Target, an HMA domain-containing protein from a Chitinophagaceae bacterium: MKNILATLLLSFFLMGISCEKTGVTYTTEPFRVKIISEICGTAVVQIQDEVFYKYGTDGFIKEGVTYNHVFTTQFSCADLAKLQSLTANKTGLVIKIQLINSAIVEPNCVRCEATVSNAPSLFQHLSLTQDWSN

Starting binder, an antibody Fv: VH: EVQLEESGGGLVTPGGSLRLSCAASGYTIKFYAASWVRQTPEKRLEWVAFISFDGSEKSYPDTVKGRFTISRDDAKNTLYLQMSSLQSEDTAMYYCTRHVSFTFRYWGRGTTLTVSS VL: QAVVTQESALTTSPGETVTLTCRSSTGAVTTFNGVNWVQEKPDHLFTGLIGAINNLAAGVPVRFSGSLIGGKAALTITGAQTEDEAIYFCALGRNNRFVFGGGTKLTVL

In silico complex, binder last:
């Protein structure tokens, strides 16, 4: 607990490095996704960079509109907090991410396992890059 | 430690009614979807009810639709299955299960329902 | 109505890679089907291994993986262990409705 509190204050500057220390491995270079739908940290995102379209699937329908190059994800508690500190309405937000091999372990995080209507079952783990909001 | 404990099973005659309960401990149910799944005497699994984390969505297979109702009481940390018009084919071990990682992650020990005259 | 079909039984040996399959009578399993893999061990000990096709649940050994192969859902165990001897059920989902397969009895000798 003490180390976590001191680490949080000291590592505010180093937050981008902590993902590597949690045993996750980046599986792609950074790329951009747009949030199409989000409930409680569970989201359908659309890949914006054509080189990465192979990580998505086509045919997500929301309100009569078809979205291609999408996948389902669940933001870590830390990343969700970053998104919420920027905006309450995350729909349409373009963010820069990297795919990771497994979920980030967060022992004090209670995750909401909401379902997004019609969401693809193609699931990717991701983390926000340090420059995620540029 | 996540635990789910079903209760309320027993022997019922055809046409009867019964309510199953599922007490959860080690977590709060309000953030998670849940299901009831039954295992028949032939060892086949059949999903019989789903409820979303906020209770806004419920679903059932056609075999039980109109006879079974899933509900949740987040204050009591408990899930329910109200069953009516019970038939012999409803005889099974009934499990409540919590959805985590988009799967039937945690299961209780089950409670037995026997529908027999 | 959809019928979900699995191999009734498979036999493997410790250290081998084994793949269990799950198919739907109504067509190919797509990236829009929820694919769930559930393990049953003796005395009705059920646990979910994989959801959303390929999402390994926390605490499940990394030797388990999920995929779509040729329009079927697949569970692969890479380097099977004796404790993996169990019955494995798939459940195919869509719109919060699910159909279980008949289960595959995996023997590890």

All structures and binding effects described here were computed, and none was measured. Heavy- and light-chain residues carry the prefixes H: and L:, and target residues carry none. Numbering is sequential along each chain and follows no antibody scheme.

The site combined strands and loops. The heavy chain met the V110–A114 loop through H:F31, H:Y32, H:F53 and H:S101, while H:F102 rested on T42 and F123. The light chain covered T57–F60 and much of A119–H125 with CDR-L1 and CDR-L2. Each variant was made from, and compared with, the reference, meaning the best design at that point.

## Variant 1

L:F32L and L:N33K altered CDR-L1, where the phenylalanine had lain against T57–F60, A119 and P120, and the asparagine backbone had hydrogen-bonded to S121. With these mutations, predicted affinity fell sharply, and the starting design remained the reference. No reliable binding mode emerged. Leucine may have been too small to replace the broad ring, although the lysine's effect was not separated.

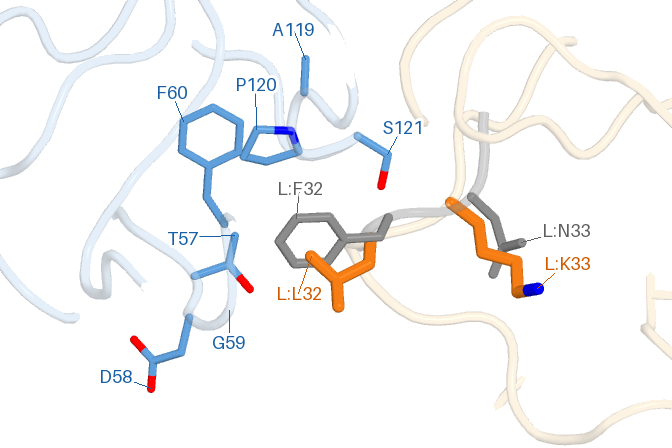
L:F32L and L:N33K, with old side chains in gray, new ones in orange, and target residues T57–F60 and A119–S121 in blue. The close-ups each come from a single predicted structure, whose polar contacts are dashed; only those that persist from model to model count as bonds in the text.

## Variant 2

H:H99R changed a CDR-H3 residue that had grazed E113, and L:N33E replaced the asparagine whose backbone bonded to S121. The variant showed improved predicted binding and became the reference. Both contacts persisted, while H:F31 lost its packing against C112. The contacts did not explain the gain, though attraction between arginine and the acidic E113 may have contributed.

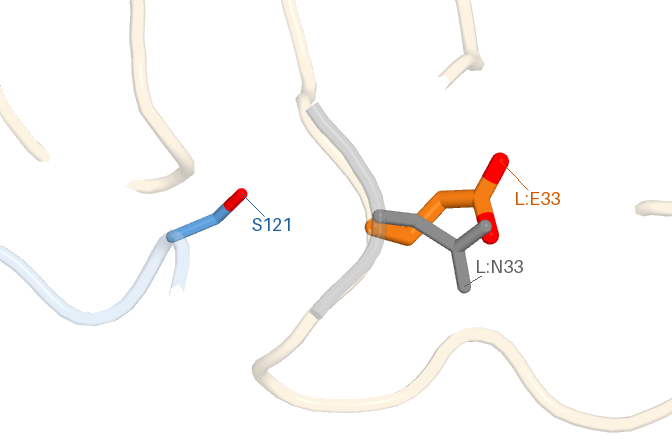
L:N33E beside target residue S121.

## Variant 3

H:Y32H, H:F53Y and L:N95D were modeled together. H:Y32 had rested on E113 and H:F53 on C112 and A114, while L:N95 in CDR-L3 had hydrogen-bonded to N118. The combination appeared to enhance computed binding and became the reference. H:H32 added a hydrogen bond to E113, H:Y53 retained the packing, and L:D95 lost steady contact. Histidine donating to the carboxylate plausibly outweighed the loss at N118, but no mutation was isolated.

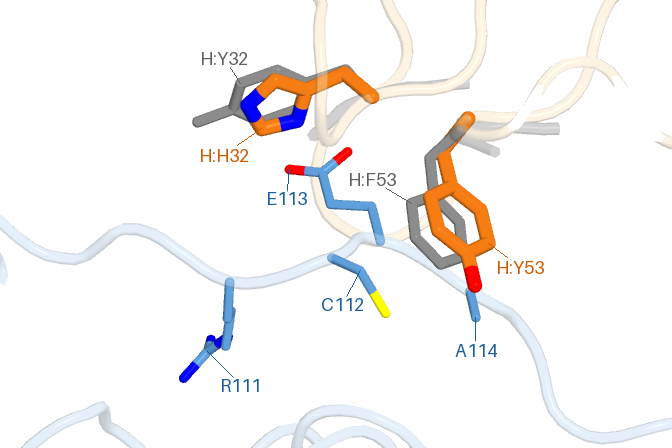
H:F53Y and H:Y32H with target residues R111–A114.

## Variant 4

This variant combined L:T31N, L:G34A and L:I53R. L:T31 had packed against and hydrogen-bonded to T57, the backbones of L:T31 and L:G34 had bonded to S121, and L:I53 had leaned on the same serine. Predicted affinity dropped steeply, and the mutations were discarded. The binder could not be placed with confidence. All three positions bordered S121, so any of the changes could have disturbed the fit there.

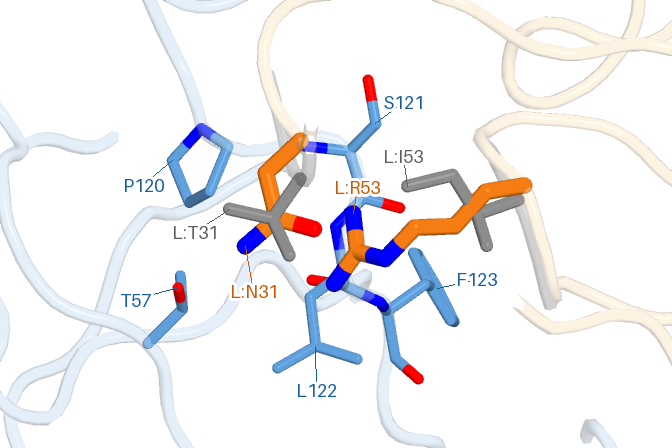
L:T31N and L:I53R overlaid on the reference pose, with target residues T57 and P120–F123.

## Variant 5

H:H32S removed the histidine bonded to E113, while L:T31N and L:I53R again replaced residues contacting T57 and S121. The variant showed greatly reduced predicted binding, leaving the reference unchanged. Its position on the target was uncertain. Because L:G34 was intact, such a loss did not require the alanine.

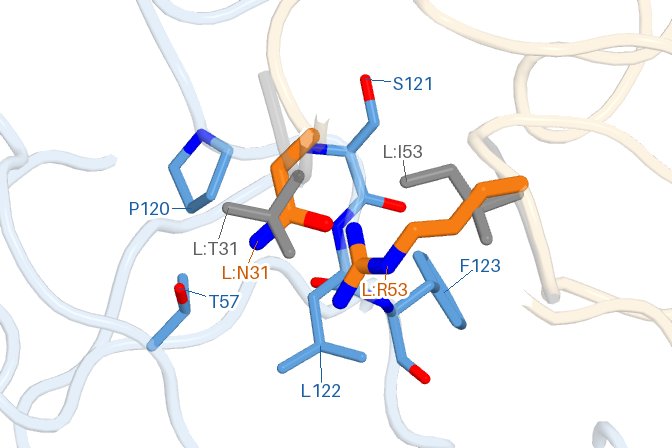
L:T31N and L:I53R superposed on the reference pose near target residues T57 and P120–F123.

## Variant 6

The mutations modeled here were H:H32S, H:V100E and L:I53R, at positions that had respectively bonded to E113, brushed E113 and packed against S121. They appeared to impair computed binding severely and were not kept. No dependable pose was obtained. Possible causes included loss of the histidine bond, repulsion between glutamates, and a long, charged arginine replacing a compact hydrophobic side chain.

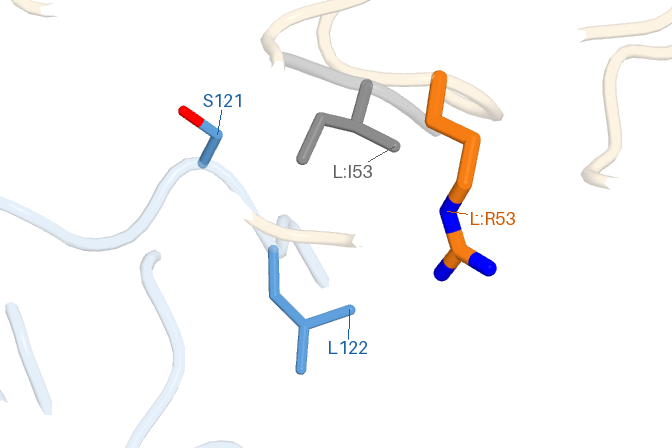
L:I53R with target residues S121 and L122.

## Variant 7

H:V100E and L:I53R changed the valine near E113 and the isoleucine against S121, with H:H32 retained. Predicted affinity fell far below that of the reference, which stayed in place. The binding mode was again unresolved, so keeping the histidine was not enough to rescue this pair.

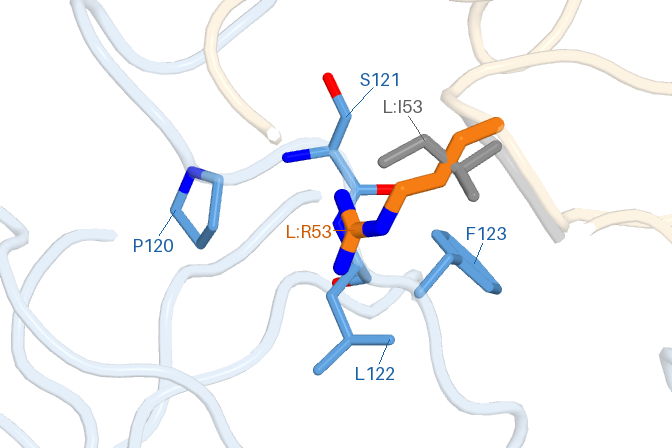
L:I53R overlaid on the reference pose, with target residues P120–F123.

## Variant 8

H:F31L, H:Y53W and L:N54I spanned both halves of the site. H:F31 had packed against V110 and R111, and H:Y53 against C112 and A114. L:N54 had rested on F123 and hydrogen-bonded to its backbone. The variant showed much weaker predicted binding and was set aside.

H:L31 contacted V110 and C112 and kept the backbone bond to E113, while H:W53 additionally reached C40 and E113. L:I54 only skimmed L122–Q124, and H:S101 lost its bond to Q74. The extra contacts, including new ones from L:F32 to S121 and L:A52 to F123, apparently did not compensate. Isoleucine's inability to form a side-chain hydrogen bond was one plausible cause.

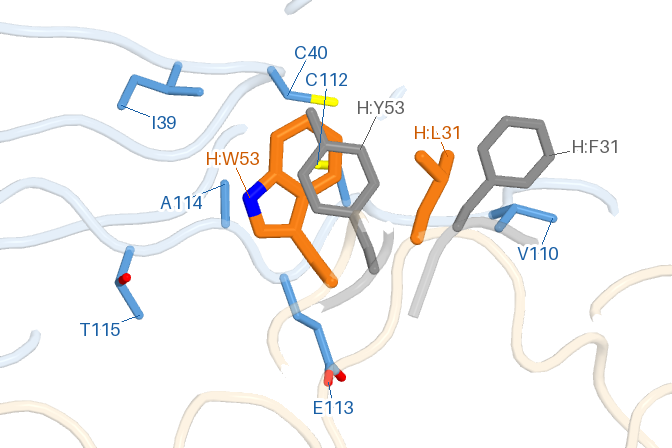
H:F31L and H:Y53W with target residues I39, C40, V110 and C112–T115.

## Variant 9

H:R98Q, H:S101T and L:L56V were modeled next. H:R98 had lightly touched E113, H:S101 had hydrogen-bonded to Q74, and L:L56 had made no stable contact. The set appeared to impair computed binding and was dropped. H:Q98 lost touch with the target, H:T101 made a backbone bond to E113 but no bond to Q74, and L:V56 grazed H125. Losing the Q74 bond or the positive charge near E113 could have accounted for the decline.

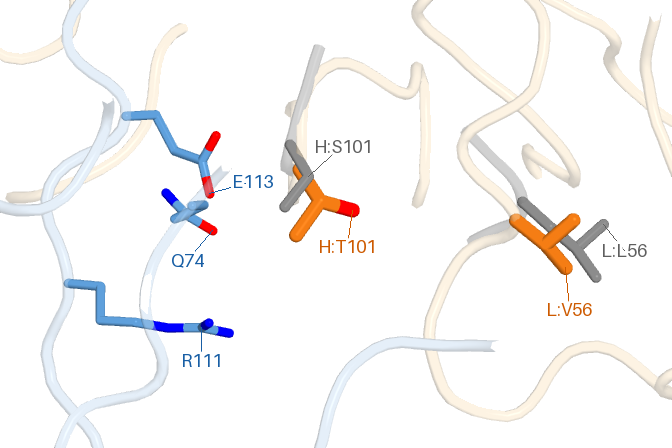
H:S101T and L:L56V with target residues Q74, R111 and E113.

## Variant 10

This variant carried H:V100N, L:F32W and L:A52R. H:V100 had brushed E113, L:F32 had covered T57–F60, A119 and P120, and L:A52 had just reached S121 and F123. Predicted affinity fell markedly, and the reference was retained. No convincing complex was found. Tryptophan and arginine may have overcrowded the light-chain interface, although the three effects could not be separated.

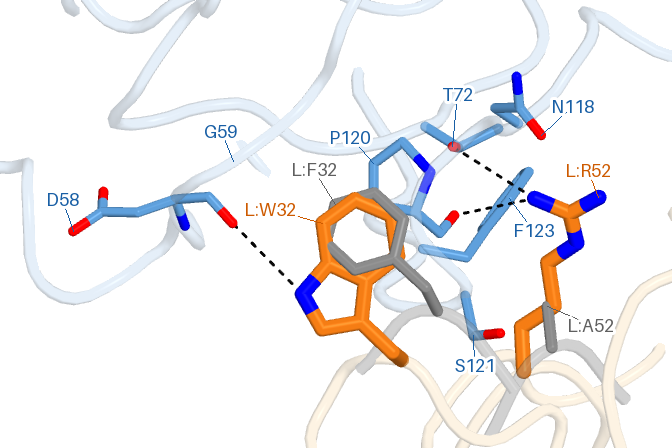
L:F32W and L:A52R with target residues including D58, G59, P120, S121 and F123.

## Variant 11

H:Y53F restored the original ring against C112 and A114, and L:I53V shortened the side chain against S121. The variant showed strongly reduced predicted binding and was not carried forward. Although both changes were conservative, no reliable pose remained. H:F53 had supported a bound pose in earlier designs, so the valine was the likelier cause, though the tyrosine hydroxyl might have mattered in this background.

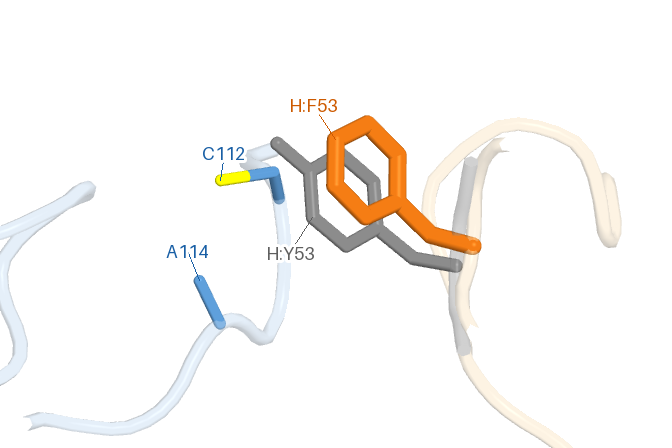
H:Y53F overlaid on the reference pose, with target residues C112 and A114.

## Variant 12

L:T31N and L:I53R were modeled without other mutations, replacing the threonine bonded to T57 and S121 and the isoleucine resting on S121. The pair appeared to impair computed binding profoundly and was rejected. The binder again lacked a well-defined placement. These two changes thus sufficed for a loss like those of variants 4 and 5.

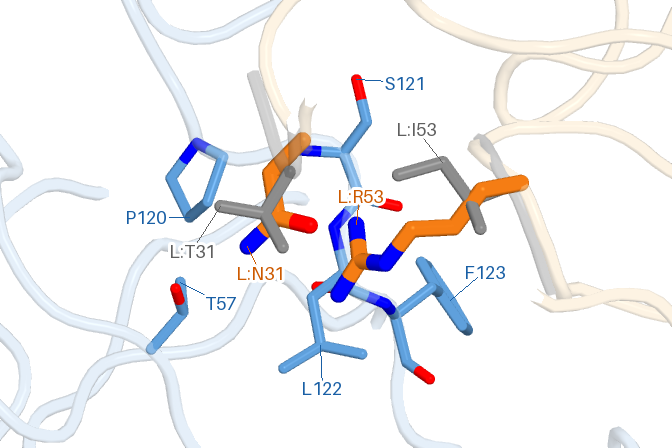
L:T31N and L:I53R laid onto the reference pose beside target residues T57 and P120–F123.

## Variant 13

H:R98H replaced the arginine at the edge of E113, and L:I53N put a polar residue where isoleucine had met S121. Predicted affinity fell, and the reference stood. The binder adopted a different pose, in which H:H98 had no stable contact and L:N53 grazed D49. The shift suggested that one or both original residues helped to orient the Fv.

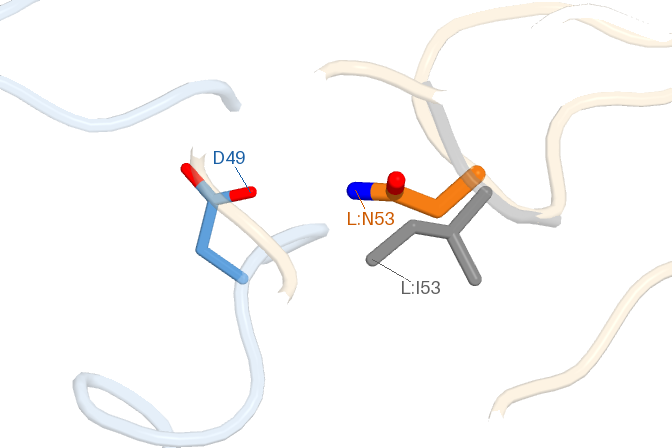
L:I53N near target residue D49, with the reference binder laid onto the variant's pose.

## Variant 14

H:V100E, H:F104M and L:T31N were combined. H:V100 had brushed E113, H:F104 had lacked steady contact, and L:T31 had engaged T57 and the S121 backbone. The variant showed improved predicted binding and became the reference.

L:N31 kept the threonine's contacts and added packing and a backbone hydrogen bond with L122, while the H:A33 backbone gained a bond to E113. H:E100 remained marginal, and H:M104 made no stable contact. The added bonds may have explained the gain, which could not be assigned to one mutation. Tolerance of L:T31N and H:V100E here pointed to L:I53R as the likely shared liability in variants 4–7 and 12.

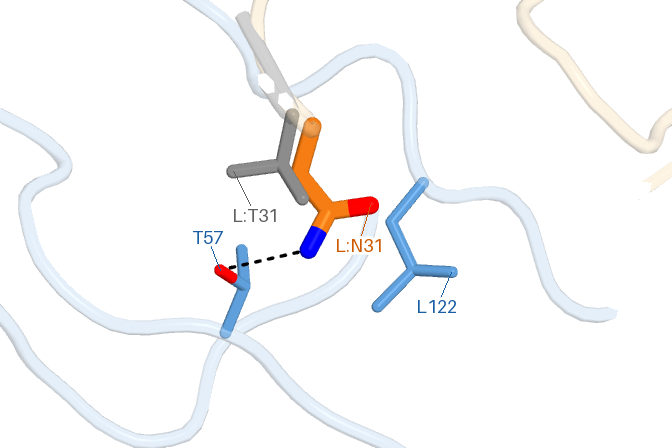
L:T31N with target residues T57 and L122.

## Final design and target preferences

Variant 14 was the best design overall, with predicted binding far better than at the start and a confidently modeled interface. It carried H:Y32H, H:F53Y, H:H99R, H:V100E, H:F104M, L:T31N, L:N33E and L:N95D.

Final sequence: VH: EVQLEESGGGLVTPGGSLRLSCAASGYTIKFHAASWVRQTPEKRLEWVAFISYDGSEKSYPDTVKGRFTISRDDAKNTLYLQMSSLQSEDTAMYYCTRRESFTMRYWGRGTTLTVSS VL: QAVVTQESALTTSPGETVTLTCRSSTGAVTNFEGVNWVQEKPDHLFTGLIGAINNLAAGVPVRFSGSLIGGKAALTITGAQTEDEAIYFCALGRDNRFVFGGGTKLTVL

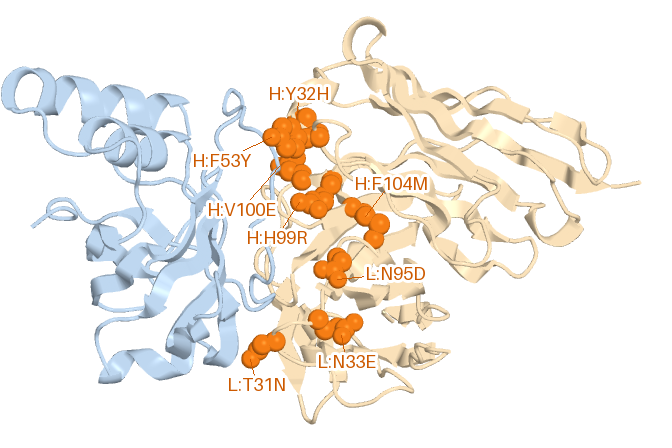
The final complex, with the target in pale blue, the binder in pale orange and side chains differing from the start as orange spheres.

On the heavy chain, the predictions favored aromatic residues at H:31 and H:53 against V110–A114, and hydrogen-bond partners around E113. These included histidine at H:32, arginine at H:99 and several backbone groups. Arginine at H:98 and a serine at H:101 bonding to Q74 were best retained, while H:F102, never varied, covered T42, T72 and F123.

On the light chain, they favored a small polar residue at L:31 against T57, phenylalanine at L:32 between T57–F60 and P120, isoleucine at L:53 against S121, and asparagine at L:54 for the F123 backbone. CDR-L1 held S121 through backbone bonds.

The clearest change to avoid was replacing L:I53, since arginine, valine and asparagine all accompanied weaker predicted binding. Resizing L:F32, removing H:R98 and giving up the hydrogen bonds to Q74 or F123 were also disfavored. Because every variant carried more than one mutation, these preferences remained inferences from combinations.